Client: My target is a NIPSNAP domain-containing protein from Pseudomonadota: MKNIIEIRSYQLKPGTGSEFHQLLHEKSLPLLATAGIDVVLATASLQTPDTYMLVRAYQSVLHCEQSQQAFYASDAWQNGPRAAILACIASCNTMVLAADATLIKSLRHHP

My starting antibody Fv is: VH: QVQLVQSGAEVKKPGASVKVSCKAFGYSFLLSAIHWVRQAPGQGLEWVGWIDTVDGKTNYAQKFQGRVTMTRDTSISTAYMELSRLRSDDTAVYYCARFPEFNLRDRIWGQGTMVTVSS VL: DIQMTQSPSSVSASVGDRVTIACRASESILNLLNWYQQRPGKAPQLLIYAASYLQSGVPSRFSGSGSGTDFTLTINSLQPEDFATYYCQQGFTRSLTFGGGTKLEIK

Folding the sequences together gives this model.
């Protein structure tokens, strides 16, 4: 049962939004899926492609911490999209919130 | 606020071993790997290695392979670095540091531990 | 392995001067270059990340530029508190590699 969501908001380097979107969807999301991490939503802001949101669902705060530490330490991430993704990022903020199946389902079906 | 607090200074003879501790305070120990970096007197910064706080996987600089062992105890939020077969050129300040993958602004360094190796 | 070459190894300058420090990577590291300031007896502190982004609280007299292999740290209007050693560090891999350092001495 997934009981929390992590919301990560990226401020991207000006002009890199399209590159970030492509890298994330073509490289990062498949790796995250292989690692068993549930990506609920990954999309640019309607206001600008250089602001980007990633939402992931986890069983608990501990599960979030353990899963993310393991993924970002993995060879697949480090030898794959890591450098290109990081080069697009100016800053990011992360928030972890309680969630239920209804909230997660609604976010997952958002265009 | 995250702090990294290291064990105190050590004086060792050549051939001995030293174990330095690094205790995390404030936030979850599991949020990032712990790196170890040393600095000999008057010299630059030299990376020793890192330890994954979740599964204990390590990655050591080639120079230290076979002489360094990094461990952690998640129950007390503490990482350790042990350096064996000490030589006089191992005399240095040893730092632990928390290097988050995305929040580079959240890099936190320990205060350093002076290790002196002398006859 | 990525090697970081930093120059000059030391520089002596007066308050108010402009100082430029160079860092070269042995292969492209994109913009993933960080600058650290280290005061005597203290741990290094992050000054600039991603080549040109200032860490919070860093005065605007500090700036960074470059991408690929060649990077520059510039200090405009040098102040007495800027006496320190400066290190570049590549963030392209998790095996941290530092430049040799540049010791900045105030005349």
């Amino acid at each position: 049962m997934k009981n929390i969501i992590e919301i990560r908001s990226y401020q991207l380097k000006p002009g890199t939004g399209s590159e970030f979107h492509q890298l994330l969807h073509e490289k990062s999301l498949p790796l995250l899926a292989t690692a068993g991490i549930d990506v609920v939503l990954a999309t640019a802001s309607l206001q600008t492609p250089d602001t980007y949101m990633l939402v992931r669902a986890y069983q608990s705060v501990l599960h979030c911490e353990q899963s993310q530490q393991a993924f970002y330490a993995s060879d697949a991430w480090q030898n794959g999209p890591r450098a290109a993704i990081l080069a697009c990022i100016a800053s990011c903020n992360t928030m972890v919130l309680a969630a239920d199946a209804t909230l997660i389902k609604s976010l997952r079906h958002h265009p | 606020q995250v702090q990294l607090v290291q064990s105190g200074a050590e004086v060792k003879k050549p051939g001995a071993s030293v174990k330095v501790s690094c205790k995390a305070f404030g936030y979850s120990f599991l949020l990032s790997a712990i790196h170890w970096v040393r600095q000999a007197p008057g010299q630059g910064l030299e990376w020793v290695g890192w330890i994954d706080t979740v599964d204990g996987k390590t990655n050591y600089a080639q120079k230290f392979q076979g002489r360094v062992t990094m461990t952690r105890d998640t129950s007390i939020s503490t990482a350790y670095m042990e350096l064996s077969r000490l030589r006089s050129d191992d005399t240095a300040v040893y730092y632990c540091a928390r290097f988050p993958e995305f929040n580079l602004r959240d890099r936190i360094w320990g205060q350093g531990t002076m290790v002196t190796v002398s006859s | 392995d990525i090697q970081m070459t930093q120059s000059p190894s030391s520089v002596s300058a007066s308050v108010g001067d402009r100082v430029t420090i160079a860092c070269r990577a042995s292969e492209s590291i994109l913009n993933l270059l960080n600058w650290y300031q280290q005061r005597p007896g203290k741990a290094p502190q992050l000054l600039i990340y991603a080549a040109s982004y200032l860490q919070s609280g860093v005065p605007s007299r500090f700036s960074g530029s470059g991408s690929g292999t060649d990077f520059t740290l510039t200090i405009n209007s040098l102040q007495p508190e800027d006496f320190a050693t400066y290190y570049c560090q590549q963030g392209f891999t998790r095996s941290l590699t530092f430049g040799g350092g540049t010791k900045l001495e105030i005349k």

Where do they meet?

Consultant: Mainly on the target's helices between Leu62 and Ala87, with strand residues Arg8, Tyr10 and Ala90. Numbering is sequential along each chain; antibody residues are marked VH or VL, and unmarked ones are the target's. All structures and binding changes here are computed, with no measurement to confirm them.

Client: VH Asp55, in CDR-H2, has no lasting target contact. Is the VH D55V mutant better, worse, or the same as the start?

Consultant: Better, by prediction, so it becomes the reference, the design we build on and compare against. The valine makes no lasting contact either, but VH Trp50, Asp52 and Lys57 now engage the target's Ala73, suggesting an indirect effect on the loop.

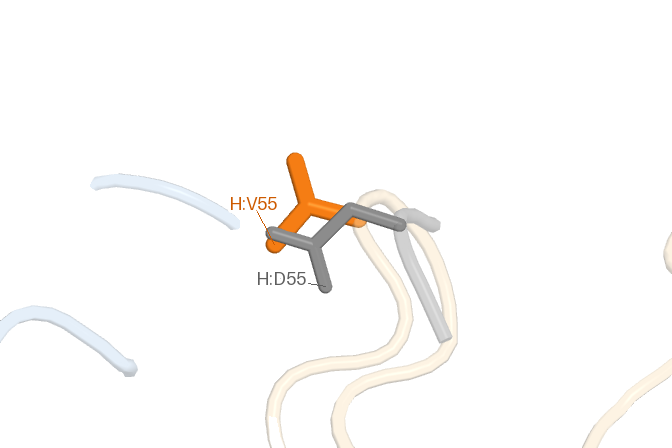
VH D55V, with the old side chain gray and the new orange; target residues, blue in close-ups, are too distant to appear. Dashes in these pictures mark polar contacts in a single prediction; a bond that most other predictions lack is treated as absent in the text.

Client: In CDR-H1, VH Leu30 grazes Leu62, Glu65, Gln66 and Gln69, and VH Ser32 grazes Gln69. Does VH L30T with VH S32Y damage the interface?

Consultant: No, predicted binding holds, and the reference stays. The threonine hydrogen-bonds to Glu65 and Gln69, while the tyrosine only brushes Gln69. The new bonds may merely replace bonds to water.

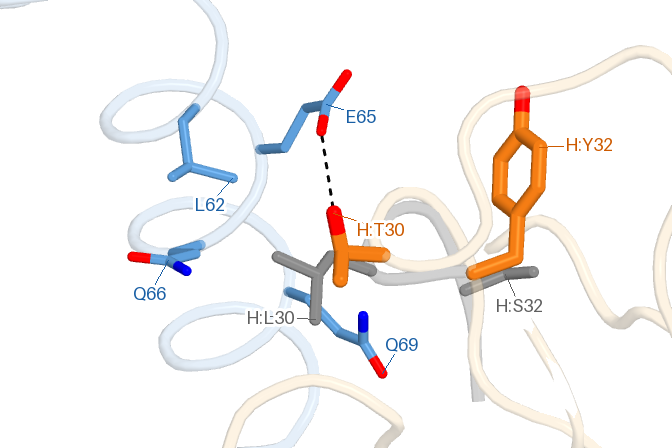
VH L30T and S32Y beside target Leu62, Glu65, Gln66 and Gln69.

Client: In CDR-L3, VL Phe92 rests on Ala83 and hydrogen-bonds through its backbone to Arg82, which VL Thr93 skims. If VL F92Y and T93S were the only differences, would binding remain the same?

Consultant: Yes, it is expected to, so neither is kept. The contacts persist, plausibly because a backbone bond tolerates conservative side-chain substitutions.

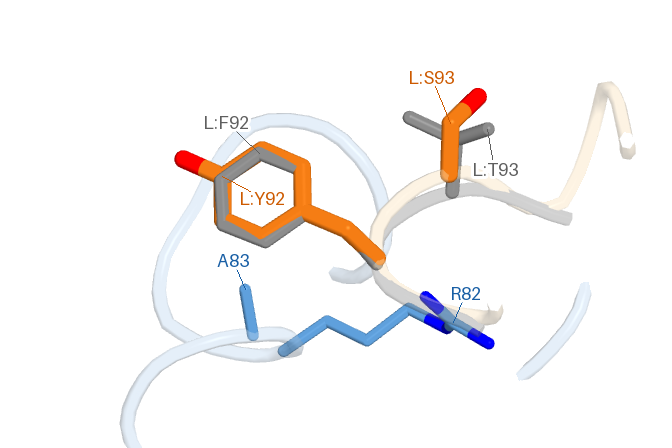
VL F92Y and T93S beside target Arg82 and Ala83.

Client: VH Glu101, in CDR-H3, lies against Tyr72 and Arg82, hydrogen-bonds to Trp77 and forms a salt bridge with Arg82. VL Leu30, in CDR-L1, covers Ala83 and Ala87. Quick check on VH E101D with VL L30I: gain, loss, or wash?

Consultant: A predicted loss. The isoleucine keeps both alanine contacts, but the aspartate gives up Trp77 and Arg82 and bonds to Gln78. It is probably too short to reach the old partners, though neither substitution is seen alone.

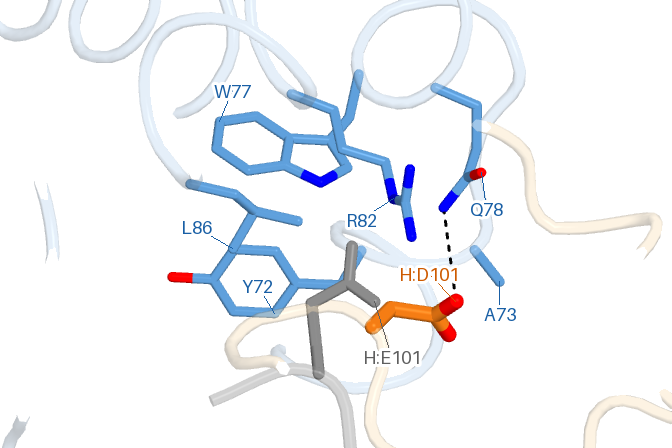
VH E101D among target Tyr72, Trp77, Gln78 and Arg82.

Client: VH Leu31 touches Glu65, and VH Asp52 bonds to Gln69 and touches Ala73. VH Phe102 nestles among Arg8, Tyr10, Tyr72, Trp77, Leu86 and Ile89. Is VH L31V, D52E and F102Y plus VL L30V better, worse, or the same?

Consultant: Worse, in the prediction. VH Tyr102 retains only Arg8 and Tyr72, VH Glu52 loses the Gln69 bond, and VL Val30 hardly reaches Ala87; VH Val31 still meets Glu65. Poorer pocket packing may matter, but the blame cannot be assigned.

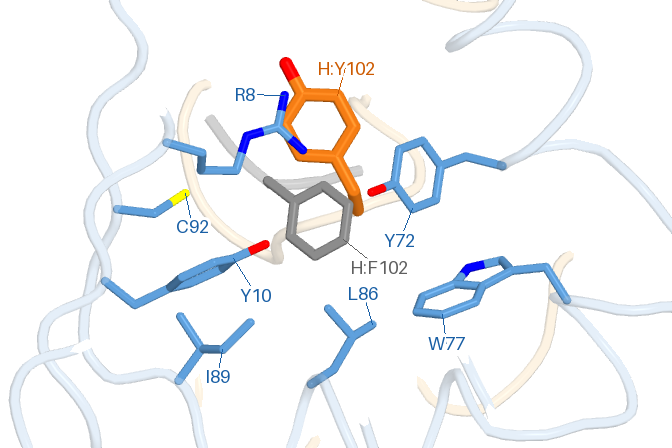
VH F102Y among target Arg8, Tyr10, Tyr72, Trp77, Leu86 and Ile89.

Client: Does VH E101Y, replacing the partner of Trp77 and Arg82, damage the interface?

Consultant: Yes, predicted binding suffers badly. No reliable bound arrangement emerges, so I can only infer that a bulky, neutral ring is a poor substitute for the carboxylate.

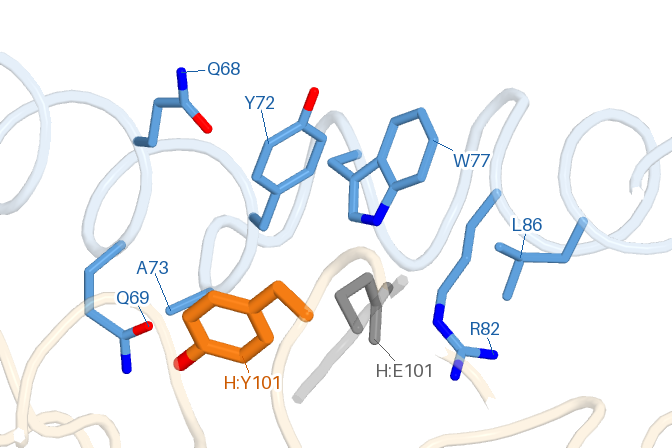
VH E101Y overlaid on the reference pose, near target Tyr72, Trp77 and Arg82.

Client: If VH E101R, at that same glutamate, were the only difference, would binding remain the same?

Consultant: No, it is expected to fall sharply, and the antibody cannot be placed with confidence. Arginine would presumably turn attraction to Arg82 into repulsion. The glutamate stays.

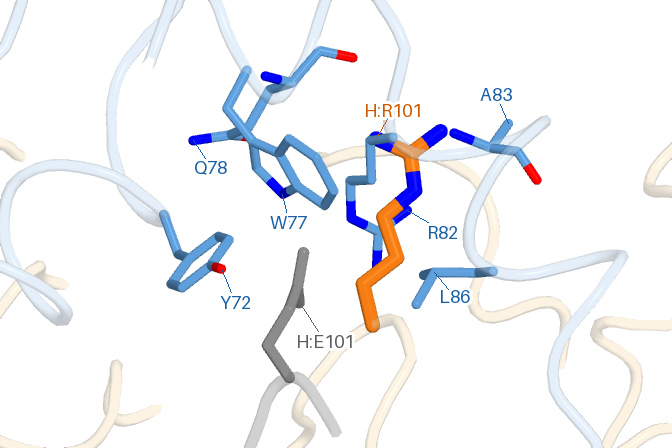
VH E101R overlaid on the reference pose, near target Trp77, Gln78 and Arg82.

Client: VL Gly91 bonds to Arg82 through its backbone. VL G91A: gain, loss, or wash?

Consultant: A computed wash, so it is not kept. Alanine makes the same bond, and its methyl group seems to fit without contributing.

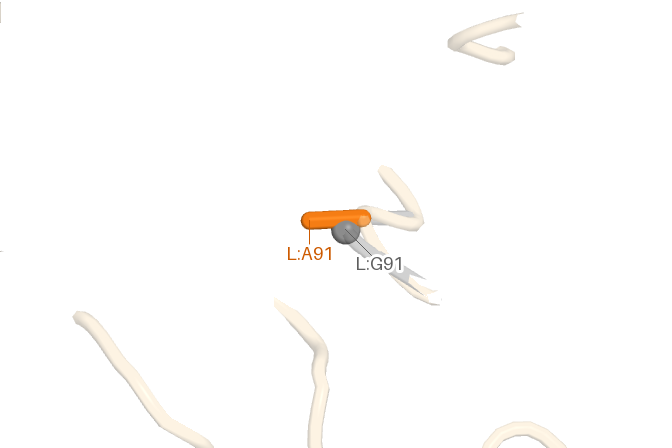
VL G91A, with no target residue near enough to draw.

Client: VH Ala33 brushes Gln69, VH Asp52 meets Gln69 and Ala73, framework VL Tyr49 bonds to the Ala90 backbone, and VL Ala50 grazes Lys13. How does VH A33Y and D52Q plus VL Y49T and A50Y compare with the reference?

Consultant: Far worse, by prediction, with no dependable complex to inspect. Tyrosines in place of alanines could crowd the interface, and threonine may fall short of Ala90, but these are guesses.

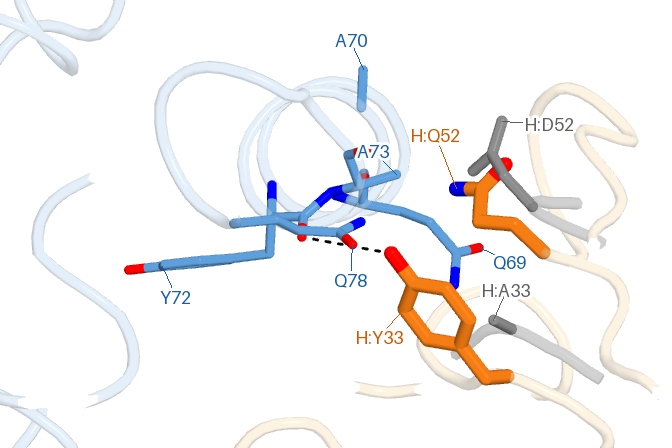
VH D52Q and A33Y near target Gln69, Tyr72 and Ala73.

Client: Does VH L30N with VH F102Y damage the interface? The leucine skims the Gln69 helix, and the phenylalanine fills the pocket by Trp77.

Consultant: Yes, modelled binding suffers. The asparagine remains peripheral, while the tyrosine again loses Tyr10, Trp77, Leu86 and Ile89. That repetition suggests the extra hydroxyl fits poorly, although VH F102Y never appears alone.

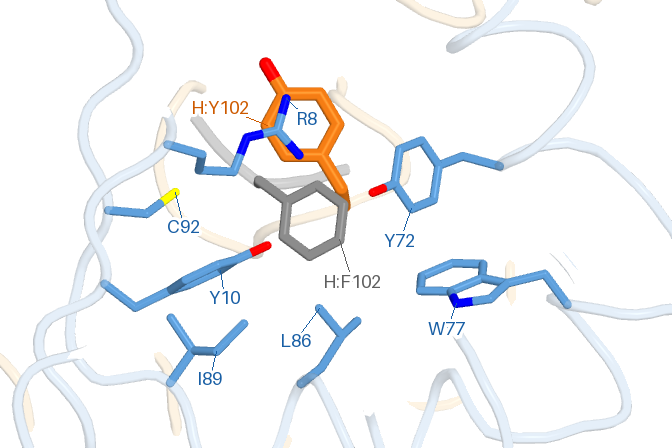
VH F102Y with target Arg8, Tyr10, Tyr72, Trp77, Leu86 and Ile89.

Client: VH Trp50 leans on Ala73 and Gln78. With VH W50Q, and VH F102E in that same pocket, would binding remain the same?

Consultant: Yes, roughly, as computed, so the reference stands. The glutamine loses contact, but VH Glu102 forms a salt bridge with Arg8, hydrogen-bonds to Tyr10 and Tyr72, and touches Leu86 and Ile89. The pocket apparently accepts a charge that pairs with its polar groups, though the two substitutions could offset each other.

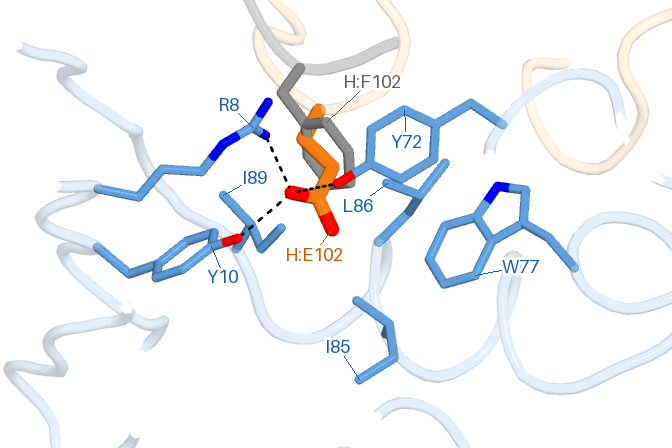
VH F102E among target Arg8, Tyr10, Tyr72, Leu86 and Ile89.

Client: VH Asp52 bonds to Gln69 and touches Ala73, while VH Arg105, in CDR-H3, has no regular partner. VH D52Y with VH R105Q: gain, loss, or wash?

Consultant: A predicted gain, and both enter the reference. The tyrosine lies against Gln69 and Ala73, and the glutamine grazes Ser91. The backbones of VH Leu30, Ser32 and Thr53 gain bonds to the target's Gln69. The ring may settle these loops against the helix, but removing the arginine could also help.

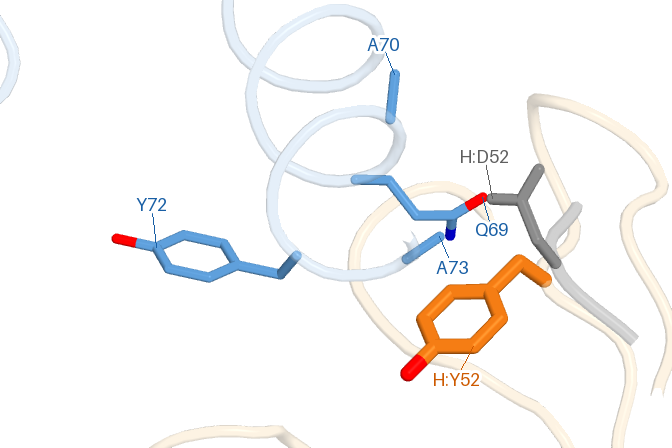
VH D52Y beside target Gln69, Ala70, Tyr72 and Ala73.

Client: Now VH Leu31 touches Glu65, VH Thr53 bonds to Gln69, VH Val54 contacts Gln66 and Gln69, and VH Asn103 bonds to the Cys92 backbone. Is the mutant with VH L31T, T53P, V54A and N103D better, worse, or the same?

Consultant: Predicted to be better, and all four carry forward. The threonine, proline and aspartate make only faint contact, but VH Ala54 adds Glu65, and VH Val55 now reaches Gln66 and Gln69. A smaller residue and a stiffening proline may seat CDR-H2 more snugly, though none earns individual credit. The gain comes despite VH Lys57 losing its salt bridge with Asp75.

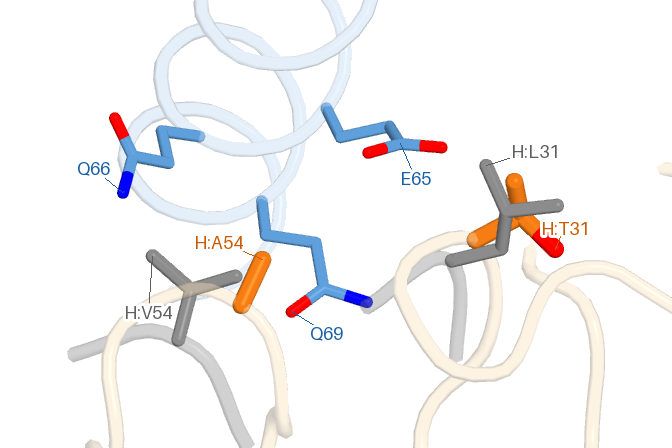
VH V54A and L31T beside target Glu65, Gln66 and Gln69.

Client: VL Arg94 bonds to Gln78 and the backbones of Tyr72, Ala73 and Ser74, and sits against the like-charged Arg82. Does VL R94K damage the interface?

Consultant: No, binding is expected to hold; the reference keeps arginine. Lysine loses those bonds but still touches Gln78 and Arg82. New contacts from VH Trp50 to Ala73 and VH Tyr52 to the Tyr72 backbone may compensate.

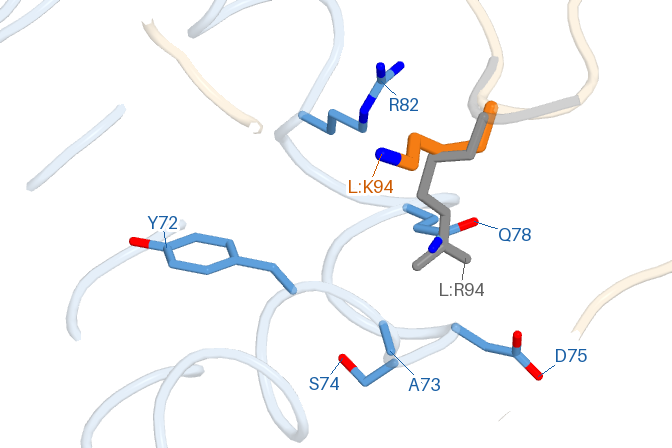
VL R94K near target Tyr72, Ala73, Ser74, Gln78 and Arg82.

Client: The VH Ser32 backbone bonds to Gln69, and VH Tyr52 spans Gln69, Tyr72 and Ala73. With only VH S32Y and Y52N, would binding remain the same?

Consultant: No, it is predicted to decrease. The asparagine bonds to Gln69 but loses Tyr72, and the backbone bonds to Gln69 from VH positions 30, 32 and 54 disappear. Since VH S32Y is tolerated in an earlier pairing, I suspect the missing ring at VH 52.

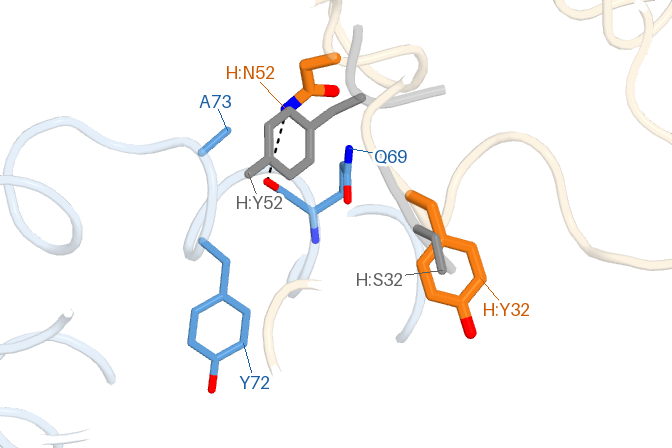
VH Y52N and S32Y beside target Gln69, Tyr72 and Ala73.

Client: Take VH Y52D and K57R with VL L30I and Y49V. They replace that same ring, a lysine bonded to the Ala73 backbone, the leucine over Ala83 and Ala87, and the tyrosine bonded to Ala90. Gain, loss, or wash?

Consultant: A large predicted loss, with no trustworthy placement on the target. Removing both tyrosines might weaken two separate patches, but there are no contacts to confirm it.

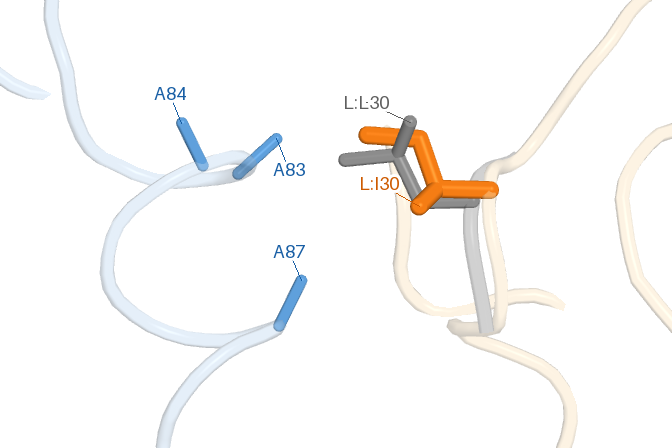
VL L30I overlaid on the reference pose, near target Ala83, Ala84 and Ala87.

Client: VL Tyr53, in CDR-L2, rests on Lys13 and Ala90. Is VL Y53D better, worse, or the same?

Consultant: About the same, as modelled, and not adopted. Aspartate forms a salt bridge with Lys13, perhaps balancing the lost ring packing and the lost bond from VL Asn31 to Lys13.

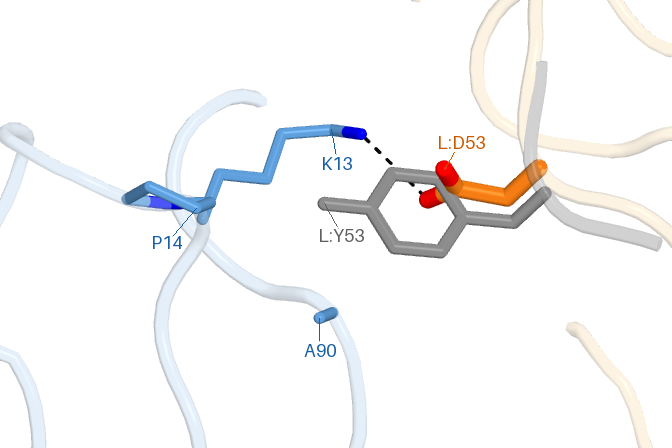
VL Y53D beside target Lys13, Pro14 and Ala90.

Client: Does VL F92Y alone, at the phenylalanine meeting Arg82 and Ala83, damage the interface?

Consultant: No, predicted binding holds, leaving the reference unchanged. Both contacts survive, and the hydroxyl appears to add nothing.

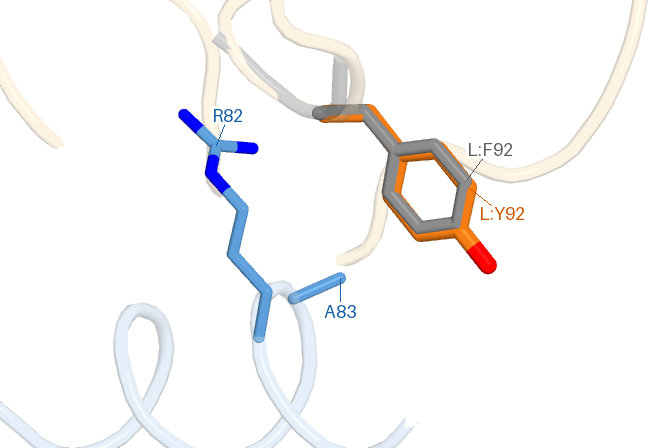
VL F92Y beside target Arg82 and Ala83.

Client: Which design is best overall?

Consultant: The one carrying VH L31T, D52Y, T53P, V54A, D55V, N103D and R105Q, with VL unchanged. It has a confidently modelled interface and is predicted to bind far better than the start: VH: QVQLVQSGAEVKKPGASVKVSCKAFGYSFLTSAIHWVRQAPGQGLEWVGWIYPAVGKTNYAQKFQGRVTMTRDTSISTAYMELSRLRSDDTAVYYCARFPEFDLQDRIWGQGTMVTVSS VL: DIQMTQSPSSVSASVGDRVTIACRASESILNLLNWYQQRPGKAPQLLIYAASYLQSGVPSRFSGSGSGTDFTLTINSLQPEDFATYYCQQGFTRSLTFGGGTKLEIK

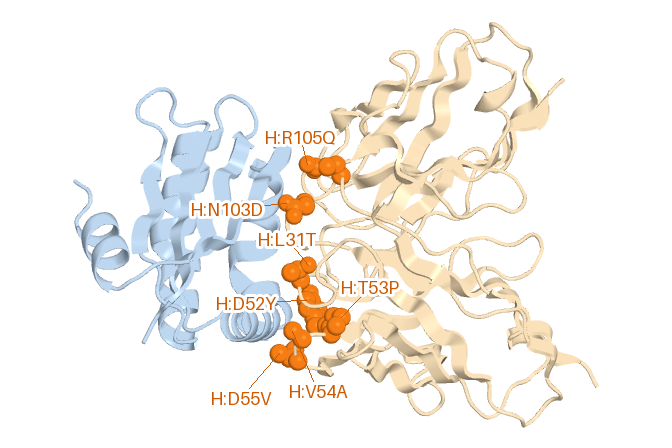
The final complex, target pale blue and antibody pale orange, with side chains that differ from the start as orange spheres.

Client: So what does this target want from a binder?

Consultant: The predictions favor glutamate at VH 101, with the length and charge to reach Trp77 and Arg82. At VH 102 they favor phenylalanine in the pocket, with glutamate a possible alternative. Along the helix around Gln69, they favor tyrosine at VH 52 followed by compact, nonpolar proline, alanine and valine, with backbone groups supplying hydrogen bonds; of these substitutions, only the valine is assessed alone.

On VL, the favored design keeps leucines 30 and 32 over the target's Ala83 and Ala87, VL Tyr49 bonded to Ala90, and backbone bonds from VL 91 and 92 to Arg82. Conservative changes in CDR-L3 look neutral. The predictions argue most clearly against tyrosine or arginine at VH 101 and, from combined substitutions, against aspartate there, tyrosine at VH 102, or giving up the tyrosines at VH 52 and VL 49.